# A nanobody on the strands of a Pseudonocardia regulatory domain

The binder covers a patch of beta strands and adjoining loops, where leucines lie among polar and charged side chains. This surface belongs to the target, a carboxypeptidase-like regulatory domain-containing protein from an unclassified Pseudonocardia. All structures and binding effects here are computed, and none is measured.

Target sequence: MTLLQDPAPTLIGRVVDDGGAPVPGAHVTVLDDDGRQVDLAEVSTDGRFAVRGIPGSPVTVLVGGIGHEPVSERLYLDGRVSHRSFRLAARRLALTREPAGRPR

Starting nanobody: EVQLVESGGGVVQPGGSLRLSCAASGSIGSIIIMAWYRQAPGKQRELVALIFLGRLTYSADSVKGRFTISRVNAKDTVYLQMNSLRPEDTALYYCYMATYSGGKRRQYWGQGTLVTVSS

Here is the predicted structure of the unmutated complex.
Amino acid sequence: MTLLQDPAPTLIGRVVDDGGAPVPGAHVTVLDDDGRQVDLAEVSTDGRFAVRGIPGSPVTVLVGGIGHEPVSERLYLDGRVSHRSFRLAARRLALTREPAGRPR
Amino acid sequence: EVQLVESGGGVVQPGGSLRLSCAASGSIGSIIIMAWYRQAPGKQRELVALIFLGRLTYSADSVKGRFTISRVNAKDTVYLQMNSLRPEDTALYYCYMATYSGGKRRQYWGQGTLVTVSS
């Protein structure tokens, strides 16, 4: 139907840790309403990411990085460009004492 | 070259169970996503279940509560446990893995394993 599709909506933003520092090398992926994976993007050294080609809304966004607990969030996108920042908590050992921790 | 090899498909009655497995042959690198997709006759390929970074799982609403995706830690192997199978689950099931390193995404697809649910 469309002669030239406008670029599908884009999700941009930052991924930071609890202290507000970038989490470079984190990954962001978006699942559309049908559960199809839309894109897999790597977070840059300044914490920025962009996911292009999102065909519709709502979406489920998965964000994760080494040493951090991954997060999932359902988003309703309503424009050509949406902005969203994600905060990742550091993955901690289950035990608060030393010696070698027991994984959670 | 990496190849994904699926197994475990077959013919089963409604209400039955199957376990699909998929292993990568060779070095695949750092895997970000492991997933199962399916394609029924006349339909588009759809995501069934996914593991993100080996920890966060997602399942399509149509299989939630019935299908469970899991992986083996020391191996690039992913499983799909399929319970309470229904005729609408009949499809070719594809293993999928994605890696991302240095700004480059790589995607790997298996050839598919057929699941037929018939009374």
């Amino acid at each position: 139907m469309t002669l030239l599709q406008d670029p599908a909506p884009t999700l941009i933003g930052r991924v930071v840790d609890d202290g507000g520092a970038p989490v470079p090398g984190a990954h962001v992926t978006v699942l559309d309403d049908d559960g199809r994976q839309v894109d897999l993007a790597e977070v840059s050294t300044d914490g920025r990411f962009a996911v292009r080609g999102i065909p519709g809304s709502p979406v489920t966004v998965l964000v994760g990085g080494i040493g951090h607990e991954p997060v999932s969030e359902r988003l309703y996108l309503d424009g050509r460009v949406s902005h969203r920042s994600f905060r990742l908590a550091a993955r901690r050992l289950a035990l608060t004492r030393e010696p070698a921790g027991r994984p959670r | 070259e990496v190849q994904l090899v699926e197994s475990g498909g077959g013919v089963v009655q409604p209400g039955g169970s199957l376990r699909l497995s998929c292993a990568a042959s060779g070095s695949i690198g750092s895997i970000i996503i492991m997933a199962w997709y399916r394609q029924a006759p006349g339909k588009q390929r759809e995501l069934v279940a996914l593991i993100f970074l080996g920890r966060l799982t997602y399942s399509a609403d149509s299989v939630k509560g019935r299908f469970t995706i899991s992986r083996v830690n020391a191996k690039d192997t992913v499983y799909l446990q399929m319970n309470s199978l229904r005729p609408e689950d009949t499809a070719l099931y594809y293993c999928y893995m994605a890696t991302y390193s240095g700004g480059k995404r790589r995607q790997y697809w298996g050839q598919g394993t057929l699941v037929t649910v018939s009374s």

Numbering runs sequentially along each chain and follows no antibody scheme. Residues belong to the binder unless marked as the target's. Each step mutates the parent, the best design so far.

## The CDR loops across the strands

Step 1. In CDR3, Y100 lies against target H27, L40, A41 and E42, while G102 grazes target E42. Will the target be bound less tightly after Y100S and G102L?

Result: Yes, far less tightly, the prediction says, and no reliable pose emerges. Serine is probably too small to cover this patch, though the added leucine may also interfere.

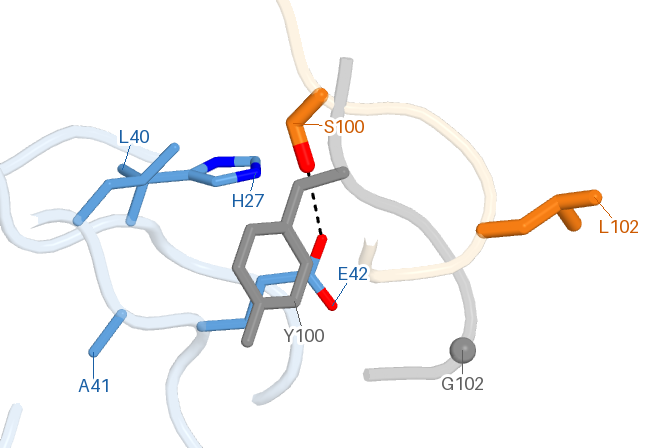
Y100S and G102L beside target H27, L40, A41 and E42, with old side chains gray, new ones orange and target residues blue. Each close-up shows one of several predicted models, with close polar atoms joined by dashes; the text follows the consensus of the predictions, so the two can differ.

Step 2. I32 in CDR1 touches target H27 and L40. In CDR2, F52 spans target H27, T29, L62, V63, G64 and P70, and Y58 meets target L31 and G35. What happens to binding in the I32G, F52P, Y58I variant?

Result: Predicted binding falls sharply, and the pose is uncertain. All three side chains shrink, which probably strips away nonpolar contact, and proline may distort CDR2.

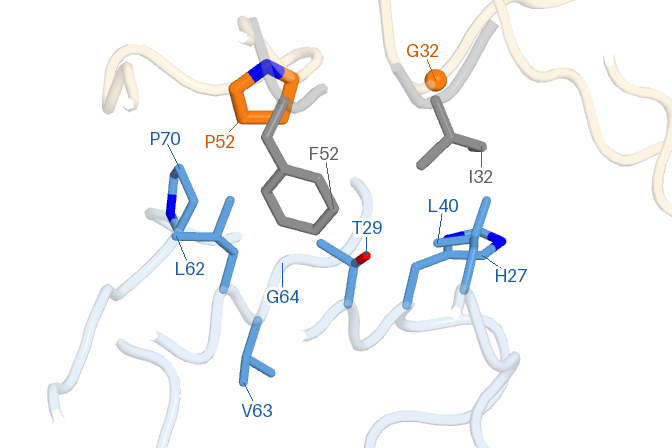
F52P and I32G laid onto the parent's pose, near target H27, T29, L40 and L62.

Step 3. R55 in CDR2 forms a salt bridge with target E69 and touches target P70 and R91. Y100 covers target H27 and L40 to E42. Would R55V with Y100M make this binder worse at binding the target or better?

Result: Better, as modelled, and this becomes the parent. V55 gives up the salt bridge but retains target P70, and flexible M100 keeps the tyrosine's partners. Removing a positive charge beside target R91 may outweigh the lost bridge, although neither mutation is tested alone.

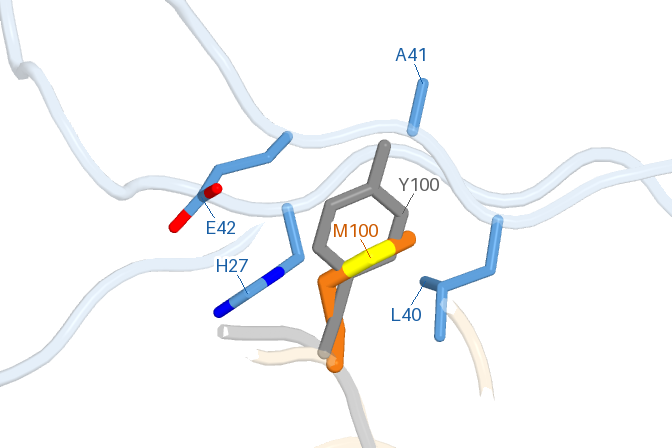
Y100M beside target H27, L40, A41 and E42.

## CDR2 and the strand around target L62

Step 4. L56 rests on target L62, P70 and S72, and Y58 on target L31. Do L56E and Y58G bring about stronger binding than the parent's?

Result: No, computed binding weakens greatly, with no dependable pose. A charge against leucine and proline is probably costly, as is losing the ring over target L31.

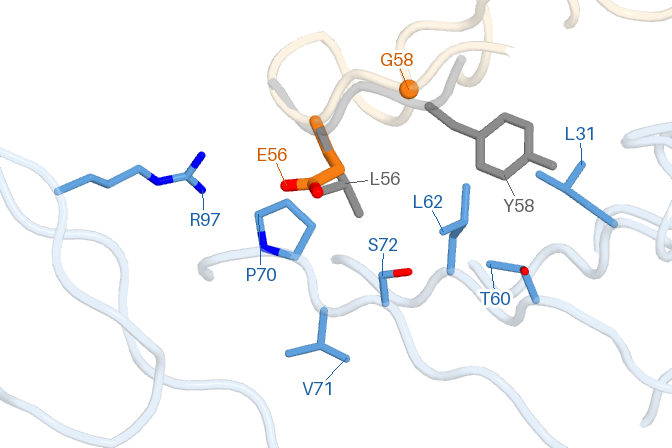
L56E and Y58G laid onto the parent's pose, near target L31, L62, P70 and S72.

Step 5. L53 touches target G64, Y58 touches target L31, and R105 in CDR3 touches target L40. Is the L53M, Y58K, R105K variant worse at binding the target than the parent?

Result: No, it is predicted to be better and becomes the parent. M53 reaches target G65 as well as G64, K58 hydrogen-bonds to target S72, and K105 stays against target L40. Methionine may lie well along the exposed glycine backbone, but the credit cannot be divided.

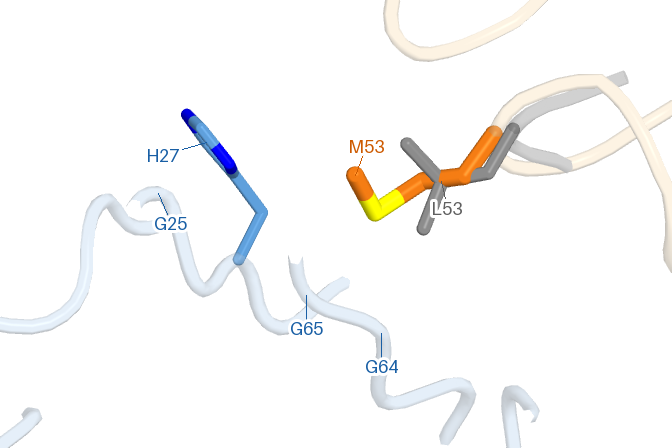
L53M beside target G25, H27, G64 and G65.

Step 6. F52 covers target T29, L62 to G64 and P70. In CDR3, Y96 hydrogen-bonds to target Q37 and A98 brushes target L40. Will the target be bound less tightly after F52S, Y96L and A98S?

Result: Yes, a large loss is predicted, and the binder cannot be placed reliably. Serine probably leaves the ring's broad seat empty, though the CDR3 mutations may contribute.

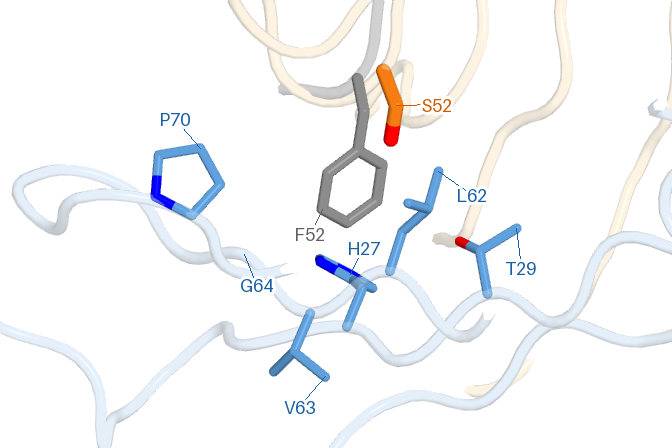
F52S beside target T29, L62, V63, G64 and P70.

Step 7. F52 occupies that same seat, while T99 in CDR3 only skims target L40. What happens to binding in the F52R, T99I variant?

Result: It likely drops steeply, and the pose is again unresolved. Arginine supplies bulk but brings charge to a largely nonpolar spot, suggesting that size alone is insufficient. T99I could also matter.

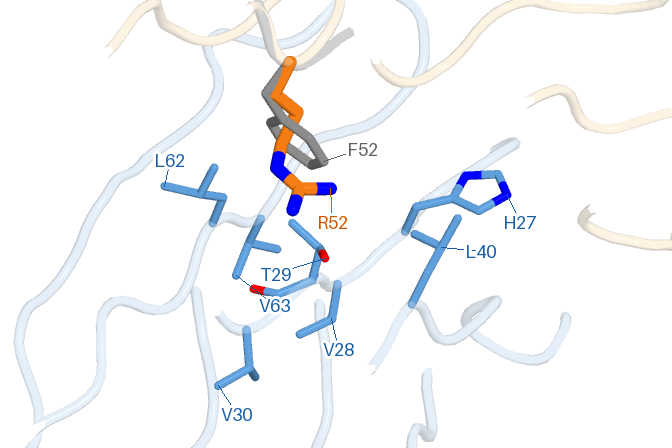
F52R laid onto the parent's pose, near target H27, T29, L62 and V63.

## CDR1 and CDR3 near target L40

Step 8. I32 sits against target H27 and L40, and G103 in CDR3 has slight contact with target E42. Would I32L with G103I make this binder worse or better?

Result: Much worse, according to the prediction. L32 keeps both partners, and I103 finds no lasting contact. Elsewhere, L50, F52 and L56 lose target L31, T29 and L62, respectively. Altered branching at 32 or a stiffer CDR3 may shift the whole binder.

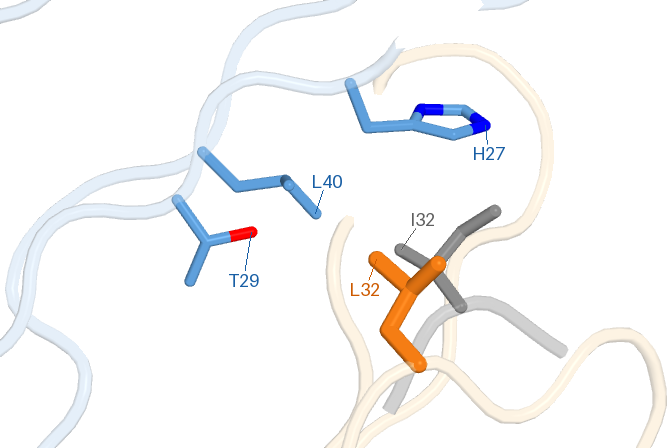
I32L beside target H27, T29 and L40.

Step 9. Y96 hydrogen-bonds to target Q37, and A98 just reaches target L40. Do Y96F and A98H bring about stronger binding than the parent's?

Result: Yes, stronger binding is predicted, and the variant becomes the parent. F96 leans on target Q37, while H98 takes over the hydrogen bond and contacts both target Q37 and L40. Histidine plausibly fills space that alanine leaves open. The gain comes despite L56 losing target L62 and K105 nearing the positive target R52.

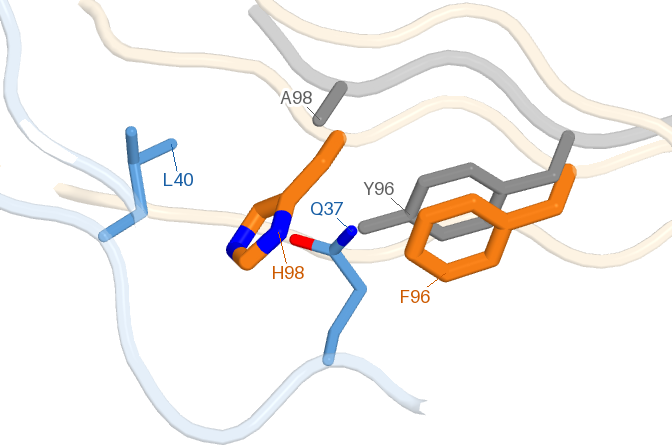
A98H and Y96F beside target Q37 and L40.

Step 10. K104 and R106 in CDR3 make no persistent contact with the target. Is the K104R, R106E variant worse at binding than the parent?

Result: No, it is about equivalent in the prediction, and the parent stays. Neither new side chain engages the target, which probably explains why even a charge reversal matters little.

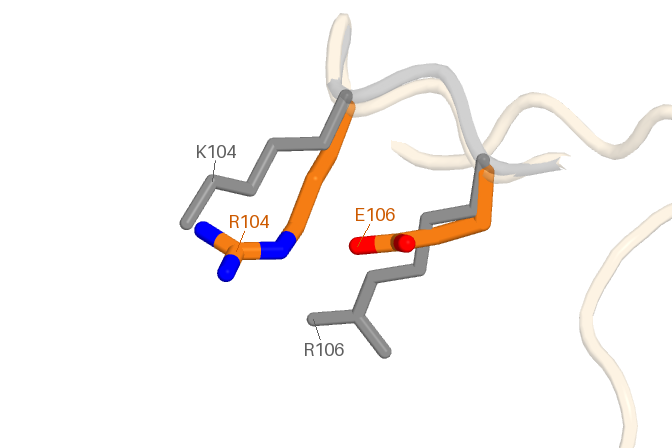
K104R and R106E, with no target residue close enough to draw.

## Contacts around target H27, Q37 and G64

Step 11. M53 lies along target G64 and G65, F96 rests on target Q37, and Q107 in CDR3 grazes that same glutamine. Will the target be bound less tightly after M53N, F96Y and Q107H?

Result: Yes, modelled binding is far weaker, with no trustworthy pose. Short, polar asparagine may cover the glycines poorly. Tyrosine serves at 96 in earlier parents, though never beside H98, so the cause remains open.

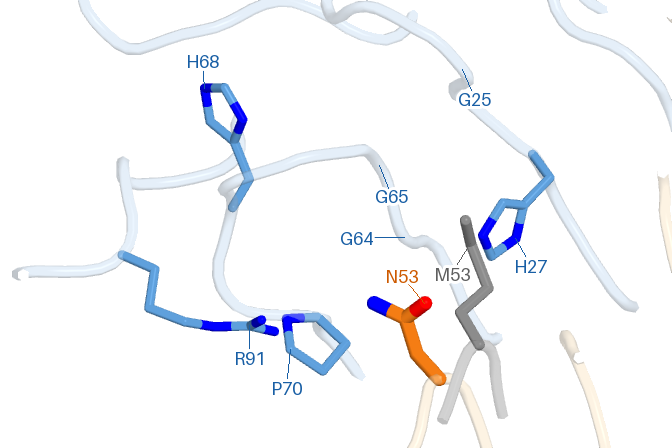
M53N near target G25, H27, G64 and G65.

Step 12. I32 contacts target H27 and L40, its neighbor I33 brushes target T29 and Q37, and M53 covers target G64 and G65. What happens to binding in the I32S, I33F, M53I variant?

Result: It likely goes down a long way, and the placement is uncertain. Serine removes nonpolar surface, phenylalanine may crowd the interface, and isoleucine lacks methionine's reach. Any of these could be responsible.

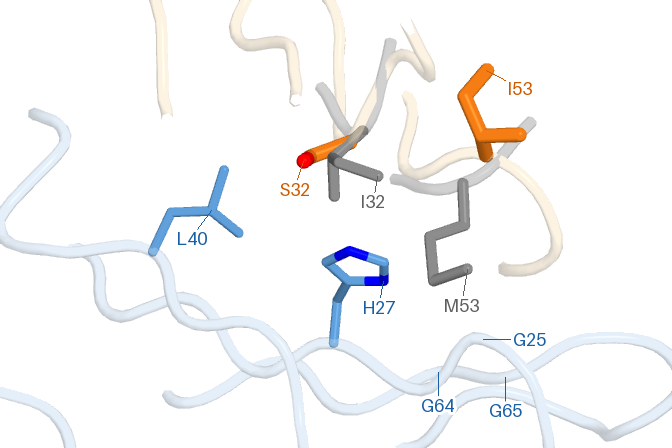
M53I and I32S laid onto the parent's pose, near target H27, L40, G64 and G65.

Step 13. I32 meets target H27 and L40, and in this parent K58 lies against target L62. Would I32V with K58N make this binder worse or better?

Result: Far worse, as computed. V32 retains its partners, but N58 only skims target L31 and T60. F52 and M53 pick up target H27, while F96 loses target Q37. The shorter side chains may let the binder settle differently, though the contacts do not fully explain so large a loss.

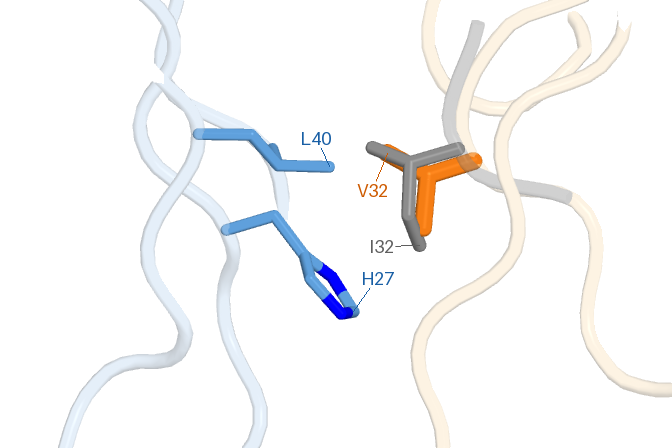
I32V beside target H27 and L40.

Step 14. V55 touches target P70 and R91, F96 touches target Q37, and H98 hydrogen-bonds to target Q37 while contacting target L40. Do the reversions V55R, F96Y and H98A bring about stronger binding than the parent's?

Result: No, predicted binding weakens greatly. R55 regains the salt bridge to target E69 but again sits near the like charge of target R91. Y96 and A98 hardly reach target Q37, and framework R45 loses its backbone hydrogen bond to target R36. The bridge apparently cannot offset these costs.

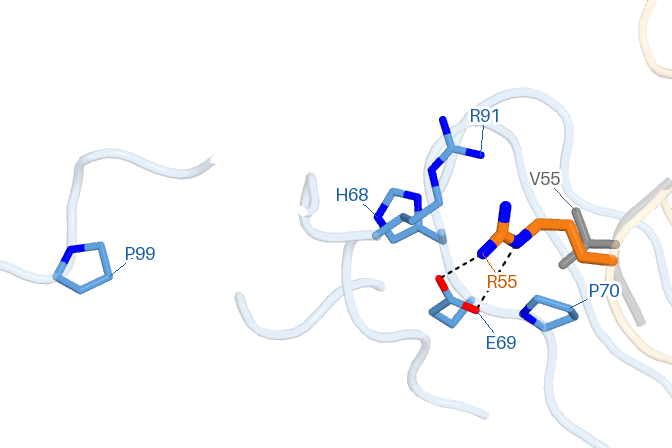
V55R near target E69, P70 and R91.

Step 15. H98 engages target Q37 and L40, and M100 covers target H27 and L40 to E42. Is the H98A, M100Y variant worse at binding than the parent?

Result: Yes, it is predicted to be worse. A98 loses the hydrogen bond, Y100 misses target A41, and the contacts of R45 with target R36 and V55 with target R91 disappear. Both variants that remove H98 decline, suggesting it helps, though neither isolates it.

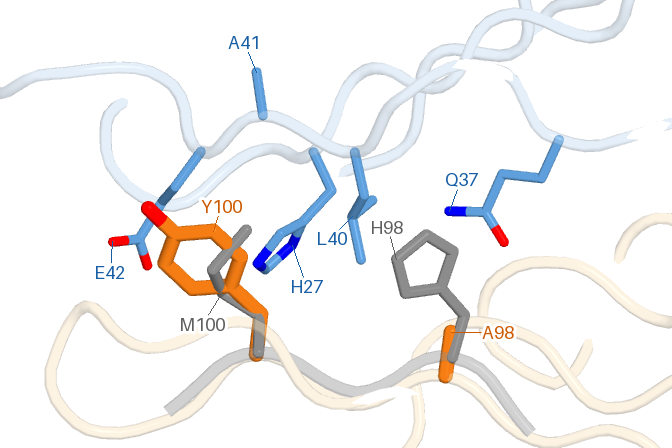
M100Y and H98A beside target H27, Q37, L40, A41 and E42.

Step 16. In CDR2, L50 touches target L31, and F52 spans target T29, L62 to G64 and P70. Will the target be bound less tightly after L50V and F52Y?

Result: Yes, much less tightly in the prediction, with no convincing pose. The seat may have no room for tyrosine's hydroxyl, or valine may fall short of target L31.

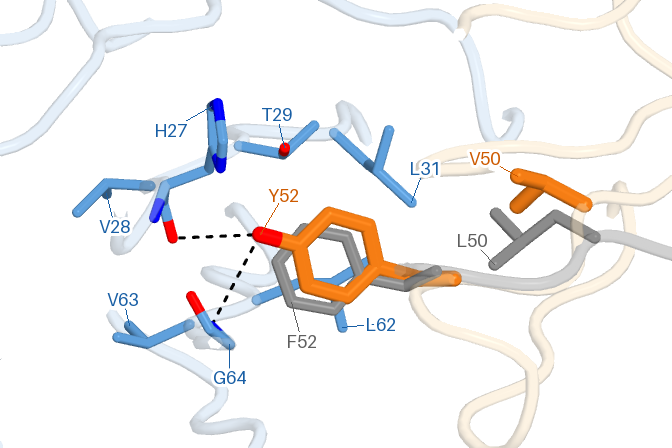
F52Y and L50V near target T29, L31, L62 and G64.

## What this surface asks of a binder

The best design comes from step 9 and carries L53M, R55V, Y58K, Y96F, A98H, Y100M and R105K. It is predicted to bind far better than the starting nanobody, and its modelled interface is confident.

Final sequence: EVQLVESGGGVVQPGGSLRLSCAASGSIGSIIIMAWYRQAPGKQRELVALIFMGVLTKSADSVKGRFTISRVNAKDTVYLQMNSLRPEDTALYYCFMHTMSGGKKRQYWGQGTLVTVSS

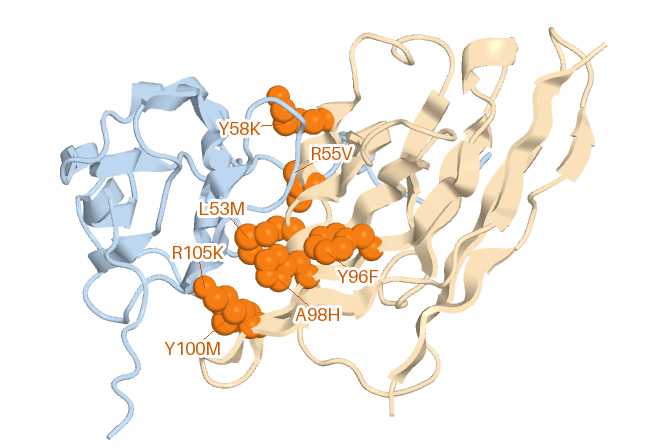
The final complex, with the target pale blue, the binder pale orange and side chains that differ from the start as orange spheres.

Because mutations come in groups, preferences at single positions are inferences. The predictions favor a nonpolar center, with F52 over target T29 and L62 to G64, I32 against target H27 and L40, and L50 on target L31. Every variant that alters one of these fares far worse, even when the substitution is conservative.

Around that center, they favor flexible methionines at 53 and 100, uncharged V55 and L56 by target P70, and a long lysine at 58 near target L62. Target Q37 suits F96 together with H98, which offers both a ring and a hydrogen bond. K105 pairs with target D39, while the framework hydrogen-bonds to target G35 and R36 through Y37 and R45.

The predictions argue against small or charged replacements for the nonpolar contacts, and against arginine at 55 beside target R91, even with a salt bridge on offer. Positions 104 and 106, which do not engage the target, appear more forgiving.